# Single-residue changes in an antibody Fv modelled against nucleoid-associated protein EOP11_16535

The starting design was an antibody Fv that lay across a strand, a glycine-rich loop and neighbouring helices of the bacterial nucleoid-associated protein EOP11_16535. All structures and binding outcomes here were computed, not measured.

Target sequence: MRRGGGGGGGGMGNMQQLMQQAKQMQQKMEQMQAELATKTVEGAAGGGAVKAVVSGKQELISLVIAPEALEGADAEMLSDMVKGAVNEALRKSLELQNSMMGGAMGGMSLPPGLF

Starting design: VH: EVQLQESGPSLVKPSQTLSLTCSVTGDSITSHFWSWIRKFPGNKLEYMGYIATGGSTDYHPSLKSRISITRDTSKNQYYLQLNSVTTEDTATYYCARDGFEYWGQGTSVTVSS VL: DIVLTQSPATLSVTPGDSVSLSCRASQSIYKLLHWYQQKSHESPRLLIKYATRLESGIPSRFSGSGSGTDFTLSINSVETEDFGMYFCQQVKKLPYTFGGGTKLEIK

Structure prediction before any mutation:
């Protein structure tokens, strides 16, 4: 027979421990979201003619077009450069988000089936 | 006047890491994007990647697994690190500012055992 | 990658001749093409930005034309200091590829 005589509290202690780990994970996720909002990444097109800055939450913060890029450019060329710079910055923003998510989860151990 | 100067070893053994420095004068490295470009024997030029004004980077897809471009803003320098080199990495390496008006003089690197 | 094909590979001329160098892109790059001169033991020198814009300090005998996929660098009345290698570069998207070059040499 297993030791059933003292086991009544063990199940509750495991549940409390799992709930505390879930709370810690929630707090880390909230911290990560706050950090992402303050971080930026950059993209460029046209060899630097267009530069875009995007936040870690994928919001376009600024877009700078060199005056020389406006000379001789038509709307299609300019639009393609803007799209290129912004999309590059967005890709870097996703990479930043994924890197921070990996770091936030790396120190936590969650049992299967709870989440 | 903006000037760029490459420095580093001229000989590196296969499987080692190539490390180069670009020293910039006449401009702040936080005000532009800064690139590394190399020229292979036979006059083939390859754009390797850049470091942006805020320090983010982007690299040639074929180099992405072994290249790193970093900087030290207090020294006004930026760096190339290329891991696991082979003889195919033998080239003249140039640093350049965005817009490509300003280049360093180039530094020749041979990868040989 | 966007491939740039330069032709001819070598162009032999006498000083005073006028010449044209070709660069062809594998897809449209609008006017997002730069031209460089590189002499022996020197770094590349930017001649033309965005297909047609002459860089400050470059002699007016140099000019660029074209858009889309076909581009031309023209040198009106070649001078002895013009001999060397010429490269085109696309700046539409990473990686910013270069052509294989045209060698301009004295006949």
């Amino acid at each position: 027979m297993r030791r059933g005589g003292g086991g009544g509290g063990g199940g509750m202690g495991n549940m409390q421990q799992l709930m505390q780990q879930a709370k810690q994970m929630q707090q880390k996720m909230e911290q990560m979201q706050a950090e992402l909002a303050t971080k930026t990444v950059e993209g460029a097109a046209g060899g630097g003619a267009v530069k875009a800055v995007v936040s870690g939450k994928q919001e376009l913060i600024s877009l700078v077009i060199a005056p020389e890029a406006l000379e001789g450019a038509d709307a299609e060329m300019l639009s393609d450069m803007v799209k290129g710079a912004v999309n590059e910055a967005l890709r870097k923003s996703l990479e930043l988000q994924n890197s921070m998510m990996g770091g936030a989860m790396g120190g936590m151990s969650l049992p299967p089936g709870l989440f | 006047e903006v000037q760029l100067q490459e420095s580093g070893p001229s000989l590196v053994k296969p499987s080692q890491t190539l490390s180069l420095t670009c020293s910039v004068t006449g401009d702040s490295i936080t005000s532009h994007f800064w690139s590394w470009i190399r020229k292979f024997p036979g006059n083939k030029l390859e754009y390797m990647g850049y470091i942006a004004t805020g320090g983010s980077t982007d690299y040639h897809p074929s180099l992405k697994s072994r290249i790193s471009i970093t900087r030290d803003t207090s020294k006004n320098q930026y760096y190339l690190q290329l891991n696991s080199v082979t003889t195919e990495d033998t080239a003249t390496y140039y640093c350049a500012r965005d817009g490509f008006e300003y280049w360093g003089q180039g530094t020749s690197v041979t990868v040989s055992s | 990658d966007i491939v740039l094909t330069q032709s001819p590979a070598t162009l032999s001329v006498t000083p005073g001749d006028s010449v044209s160098l070709s660069c062809r892109a594998s897809q449209s790059i609008y006017k997002l093409l730069h031209w460089y001169q590189q002499k022996s033991h020197e770094s590349p020198r930017l001649l033309i930005k965005y297909a047609t814009r002459l860089e400050s300090g470059i002699p007016s005998r140099f000019s660029g034309s074209g858009s889309g996929t076909d581009f031309t660098l023209s040198i009106n009345s070649v001078e002895t200091e013009d001999f060397g290698m010429y490269f085109c570069q696309q700046v539409k998207k990473l990686p910013y590829t270069f052509g294989g070059g045209t060698k301009l040499e004295i006949k």

Heavy-chain (HC) and light-chain (LC) residues are numbered sequentially along each chain; residues without either prefix belong to the target. HC CDR-H2 faced strand residue Glu42 and helix residues Glu88, Arg91 and Lys92. CDR-H3, CDR-L2 and CDR-L3 surrounded the loop at Gly46 and Gly47, while CDR-L1 covered the helix bearing Met77 and Met81. Each mutant was compared with its parent, the best design at that point.

## HC Asp98Ser

HC Asp98, in CDR-H3, formed a salt bridge with target Lys51. Replacing it with serine made predicted binding deteriorate sharply, and the change was dropped. The mutant could not be placed reliably on the target, so its contacts were unknown. Losing the countercharge to Lys51 was the likely cause.

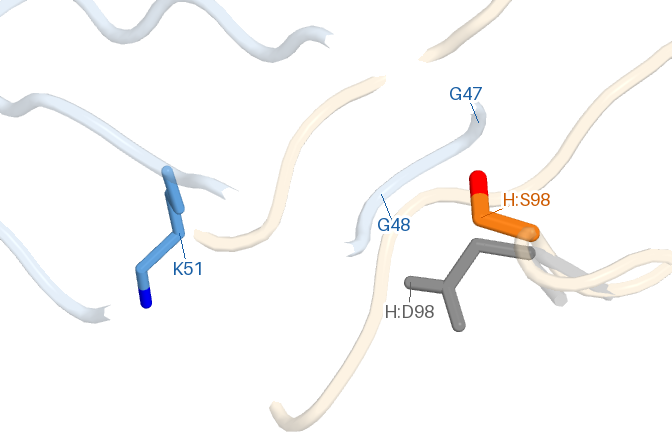
HC Asp98Ser near target Gly47, Gly48 and Lys51, with the old side chain gray, the new one orange and target residues blue. Here and below, any dashes link polar atoms that lie close in one sampled model; the discussion ignores those that don't recur across predictions.

## LC Tyr50Lys

LC Tyr50, in CDR-L2, hydrogen-bonded to the backbone of target Gly46. Lysine was predicted to be highly unfavorable for binding and was not kept. No dependable binding arrangement emerged. A flexible, charged chain probably could not replace a rigid ring holding its hydroxyl against the loop.

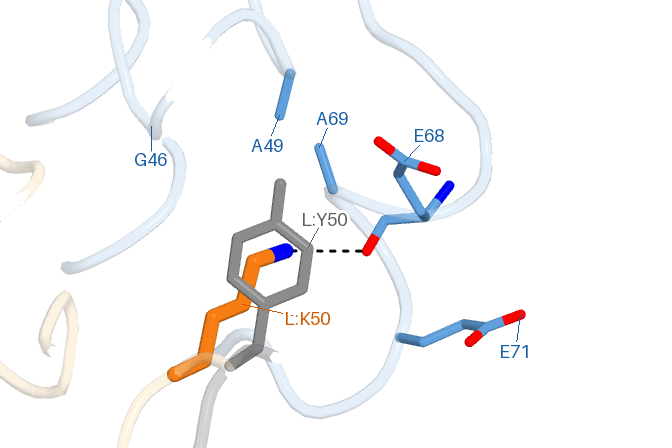
LC Tyr50Lys with target Gly46, Ala49, Glu68, Ala69 and Glu71.

## LC Leu32Ile

LC Leu32, in CDR-L1, rested against target Met77 and Met81. With isoleucine there, the target was predicted to find an essentially unchanged partner, and the parent stood. Both methionine contacts persisted, and additions elsewhere included a salt bridge from LC Lys92 to target Asp80. Either aliphatic isomer apparently suited this hydrophobic patch.

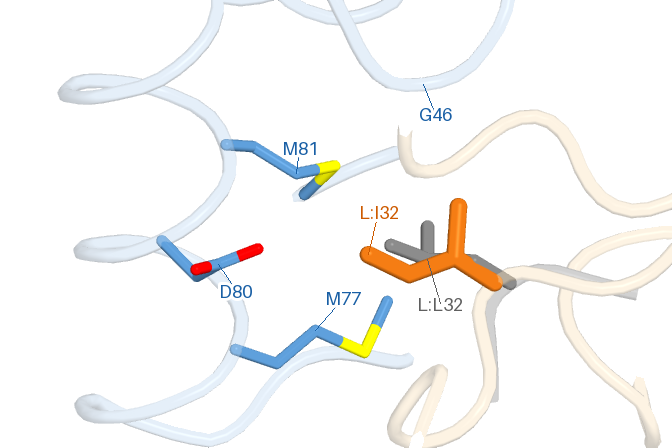
LC Leu32Ile with target Met77, Asp80 and Met81.

## HC Asp58Ala

HC Asp58, in CDR-H2, paired with target Arg91 and touched Lys92, but lay near the like-charged Glu88. The alanine mutant was modelled as about as tight a binder as the parent, which was retained. Alanine only grazed Glu88 and Lys92. Relief of repulsion may have offset the lost salt bridge.

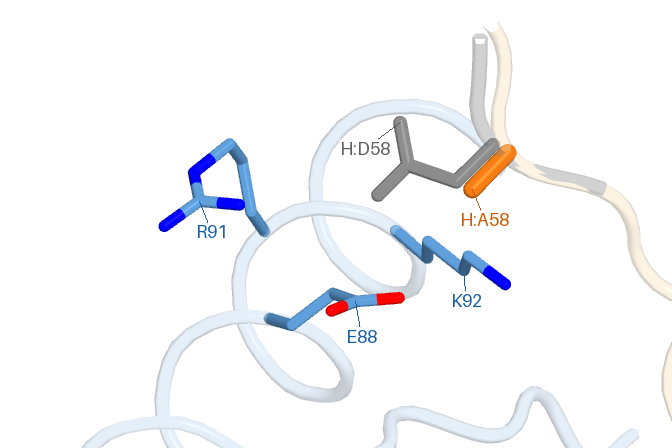
HC Asp58Ala with target Glu88, Arg91 and Lys92.

## HC Gly54Leu

HC Gly54, in CDR-H2, made a backbone hydrogen bond to target Glu42. Predicted binding held steady with leucine, and glycine stayed. The bond survived, and the new side chain lay against Glu42 and Val53. The site evidently had room for bulk but gained little from it.

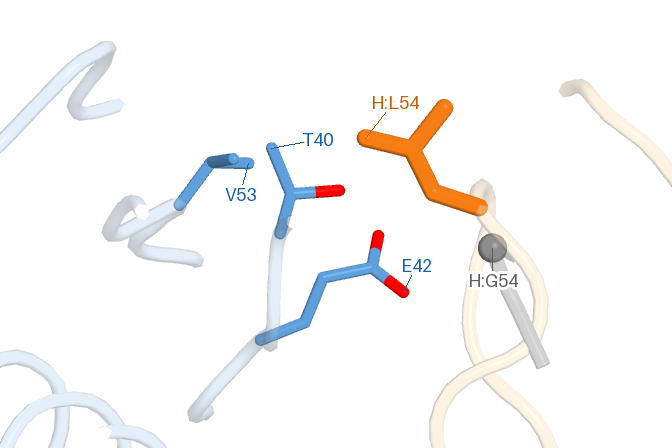
HC Gly54Leu with target Thr40, Glu42 and Val53.

## HC Asp58Asn

Asparagine replaced the HC aspartate lying among target Glu88, Arg91 and Lys92. The change was neutral for predicted binding and was not adopted. The amide gave up the Arg91 salt bridge but hydrogen-bonded to the formerly repulsive Glu88, plausibly an even trade.

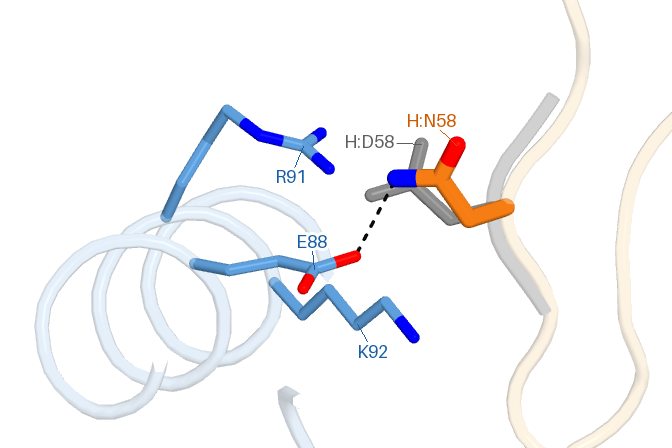
HC Asp58Asn with target Glu88, Arg91 and Lys92.

## HC Thr53Ala

HC Thr53, in CDR-H2, hydrogen-bonded to target Glu42. Alanine was expected to give the target a tighter partner, and this mutant became the parent. Alanine merely brushed Glu42, while HC Tyr50 gained packing against Glu88 and LC Tyr50 against Ala49. The smaller residue may have let the Fv settle differently, although the local contacts did not explain the gain.

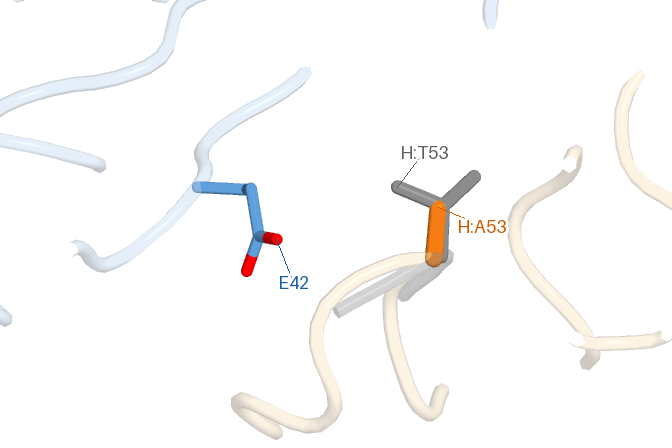
HC Thr53Ala beside target Glu42.

## HC Asp58Ser

In the HC Thr53Ala parent, serine replaced HC Asp58, the salt-bridge partner of target Arg91. The mutant was predicted to bind about as tightly as the parent and was set aside. Serine made only glancing contact with Glu88, Arg91 and Lys92. As with alanine and asparagine, the charge seemed dispensable on this mixed-charge surface.

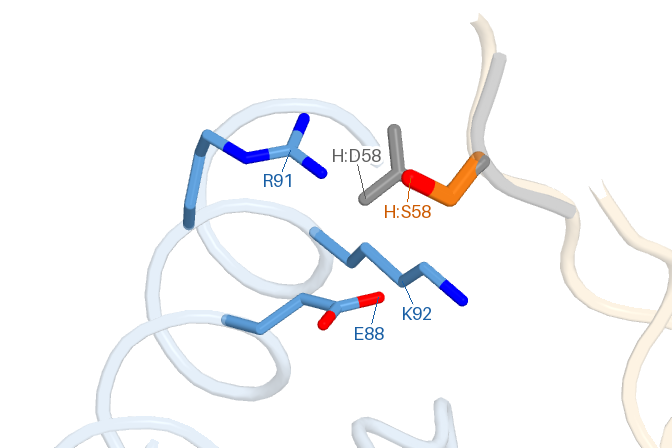
HC Asp58Ser with target Glu88, Arg91 and Lys92.

## LC Tyr30Ser

LC Tyr30, in CDR-L1, lay against target Glu76, Met77 and Asp80. With serine, computed binding stayed about level, and the parent was kept. A hydrogen bond to Asp80 replaced the ring's packing. CDR-H2 gained bonds to Glu42, while LC Arg53 lost its salt bridge to Glu71, so gains and losses may have balanced.

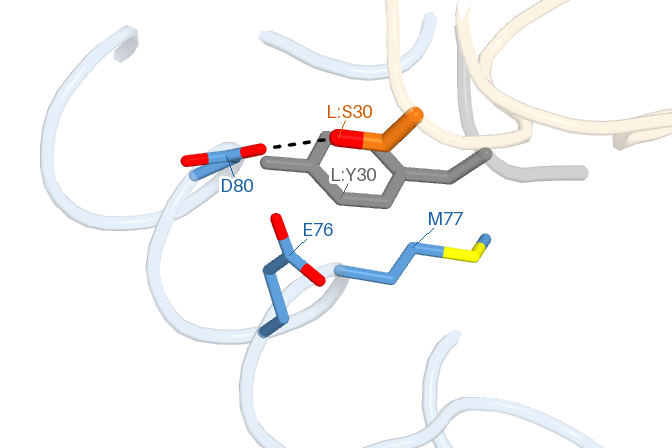
LC Tyr30Ser with target Glu76, Met77 and Asp80.

## LC Tyr96Ser

LC Tyr96, in CDR-L3, sat against target Gly47. Serine was unfavorable for predicted binding and was discarded. It made no lasting target contact, and HC Phe100 also lost touch with Gly47. Glycine leaves its backbone exposed to a flat ring, and serine was probably too short to cover it.

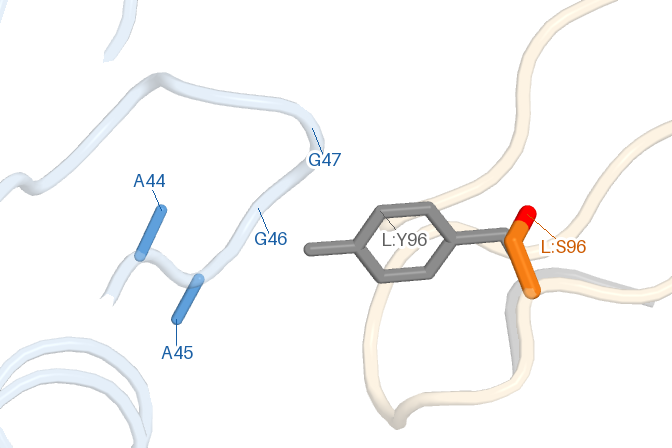
LC Tyr96Ser with target Ala44, Ala45, Gly46 and Gly47.

## HC Gly54Asp

Aspartate replaced HC Gly54, whose backbone bonded to target Glu42. The target was predicted to find this mutant a looser partner, so glycine remained. The aspartate touched Val41 and bonded to the Glu42 backbone, but brought its charge near the Glu42 carboxylate. HC Ala52 lost its packing against Glu42, and HC Ser56 a hydrogen bond to it. Since leucine had been tolerated, repulsion was a likelier cause than size.

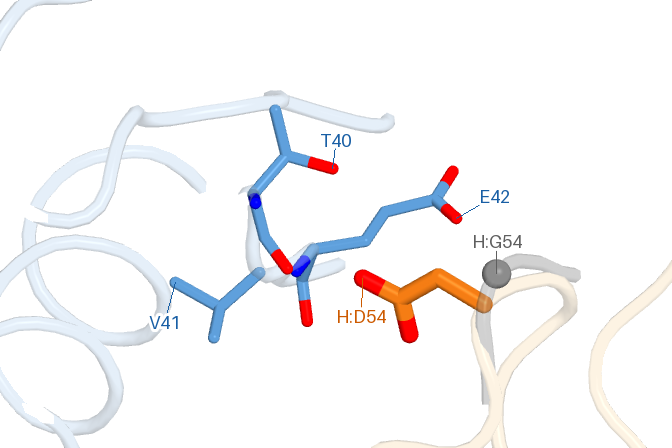
HC Gly54Asp with target Thr40, Val41 and Glu42.

## LC Tyr50Thr

In this parent, LC Tyr50 bonded to the target Gly46 backbone and contacted Ala49, Glu68 and Ala69. The threonine mutant was modelled as a far looser binder and was rejected. Threonine touched Met77 instead, and contacts with Glu88 and Lys92 were lost in the HC. Together with the lysine result, this suggested a need for both the ring's shape and the reach of its hydroxyl.

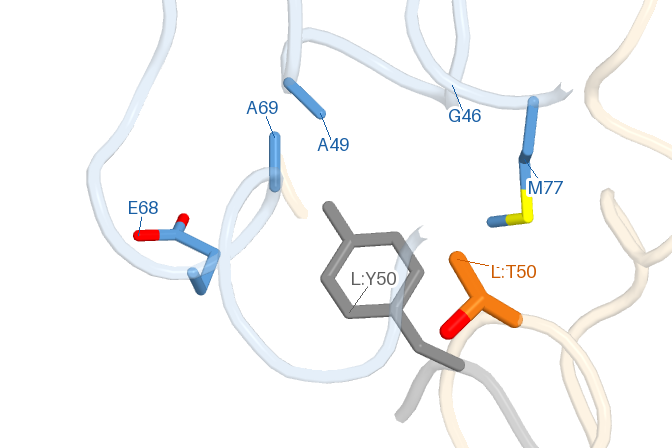
LC Tyr50Thr with target Gly46, Ala49, Glu68, Ala69 and Met77.

## LC Leu94His

LC Leu94, in CDR-L3, only skimmed target Glu88. Histidine improved predicted binding and was carried forward with HC Thr53Ala. It too barely reached Glu88. Elsewhere, HC Tyr50 and HC Ser56 gained hydrogen bonds to Glu42, and LC Tyr50 shifted its packing from Ala49 and Glu68 to Gly46. A polar residue may suit the acidic neighbour better, but the contacts gave no clear explanation.

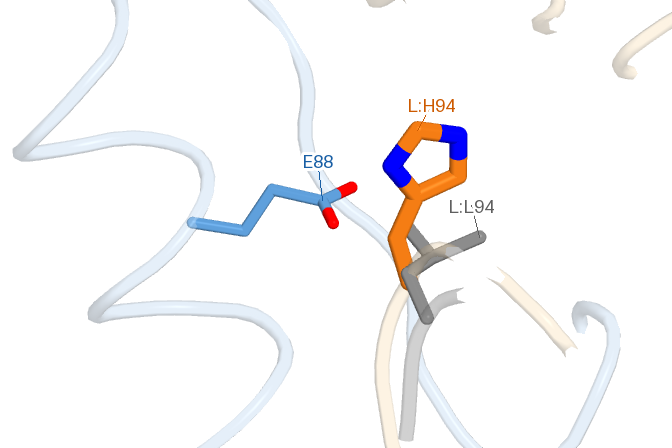
LC Leu94His beside target Glu88.

## HC Thr57Val

HC Thr57, in CDR-H2, hydrogen-bonded to target Lys92 through its backbone. Valine was computed to be neutral for binding and was not retained. The bond persisted, consistent with a main-chain interaction that did not need the threonine hydroxyl.

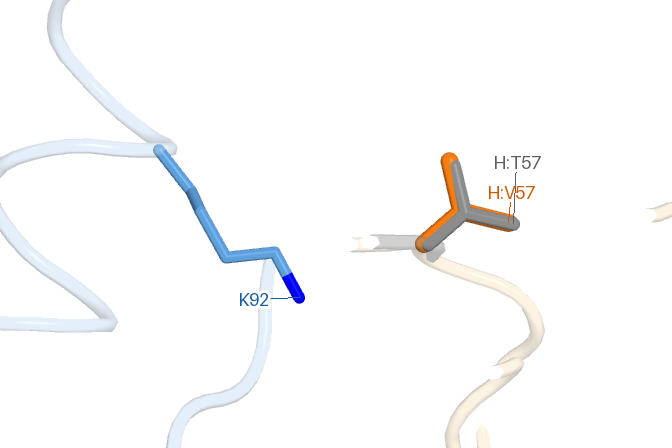
HC Thr57Val beside target Lys92.

## LC Tyr30Ser with LC His94 present

LC Tyr30 still covered target Glu76, Met77 and Asp80 in the doubly changed parent. Serine was predicted to leave the target with a similarly tight partner, and tyrosine stayed. Serine again bonded to Asp80, this time also touching Glu76 and Met77. A small hydrogen-bond donor apparently served as well as a ring in both backgrounds.

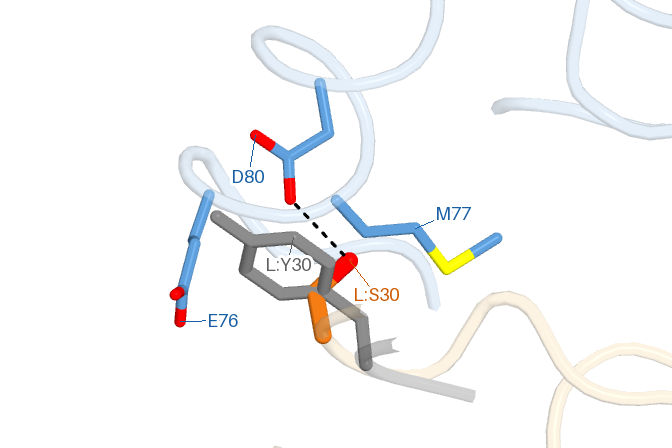
LC Tyr30Ser with target Glu76, Met77 and Asp80.

## HC Tyr50Val

HC Tyr50, in CDR-H2, hydrogen-bonded to target Glu88, Lys92 and the Glu42 backbone, and leaned on Glu88. The valine mutant was predicted to bind far more loosely than the parent and was dropped. Valine kept no stable target contact, and the backbone bonds from HC Ser56 to Glu42 and HC Thr57 to Lys92 disappeared. The tyrosine probably anchored CDR-H2 between strand and helix, which a short apolar residue could not do.

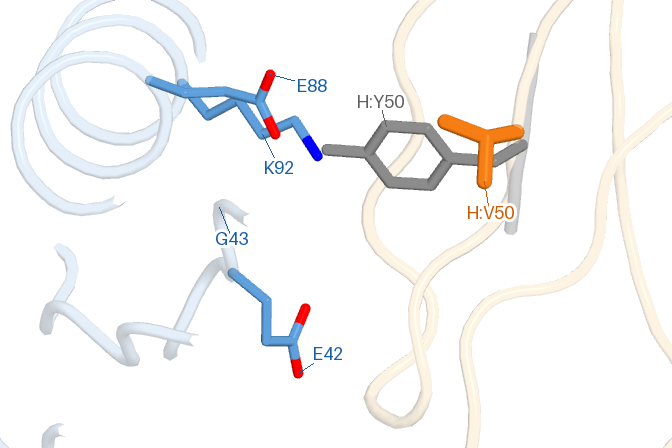
HC Tyr50Val with target Glu42, Gly43, Glu88 and Lys92.

## LC Tyr96His

Histidine replaced LC Tyr96, the ring lying against target Gly47. Predicted binding deteriorated, and the parent was kept. Histidine made only faint contact with Gly47. Like serine, this smaller, more polar side chain probably covered the loop too poorly.

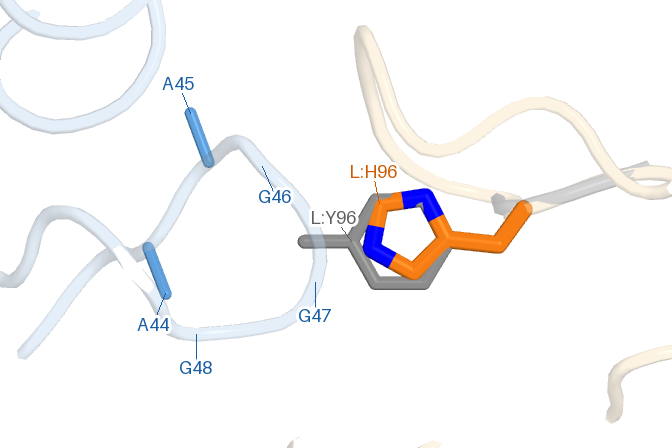
LC Tyr96His with target residues Ala44 to Gly48.

## Final design and target preferences

The best design carried HC Thr53Ala and LC Leu94His. Its interface was modelled with confidence, and its predicted binding was far better than that of the starting design.

Final design: VH: EVQLQESGPSLVKPSQTLSLTCSVTGDSITSHFWSWIRKFPGNKLEYMGYIAAGGSTDYHPSLKSRISITRDTSKNQYYLQLNSVTTEDTATYYCARDGFEYWGQGTSVTVSS VL: DIVLTQSPATLSVTPGDSVSLSCRASQSIYKLLHWYQQKSHESPRLLIKYATRLESGIPSRFSGSGSGTDFTLSINSVETEDFGMYFCQQVKKHPYTFGGGTKLEIK

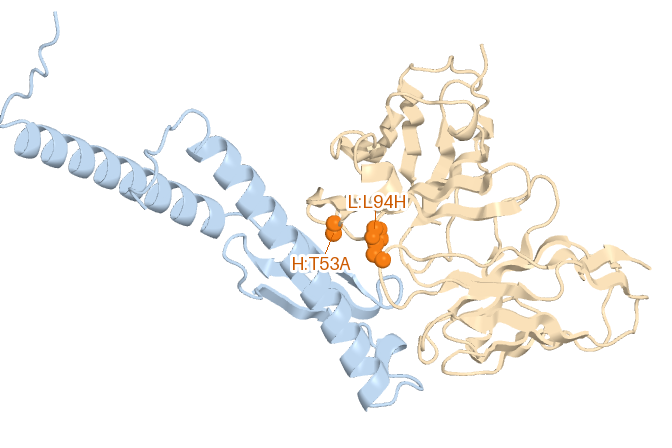
The final complex, with the target pale blue, the binder pale orange and side chains differing from the start shown as orange spheres.

The predictions favored an interface carried by HC Tyr50, HC Asp98, LC Tyr50 and LC Tyr96. At HC 50, they favored a tyrosine linking target Glu42 to Glu88 and Lys92, and at HC 98, an acidic partner for Lys51. The glycine-rich loop appeared to want large aromatic residues, with LC Tyr50 bonding to the Gly46 backbone and LC Tyr96 covering Gly47.

Alanine was preferred to threonine at HC 53, and histidine to leucine at LC 94, although neither made much direct contact. Leucine or isoleucine at LC 32 suited the methionine patch, while LC 30, HC 57 and HC 58 tolerated every substitution tried. The predictions argued against shrinking the anchoring tyrosines, putting lysine at LC 50, removing the charge at HC 98, or placing an acid at HC 54 beside target Glu42.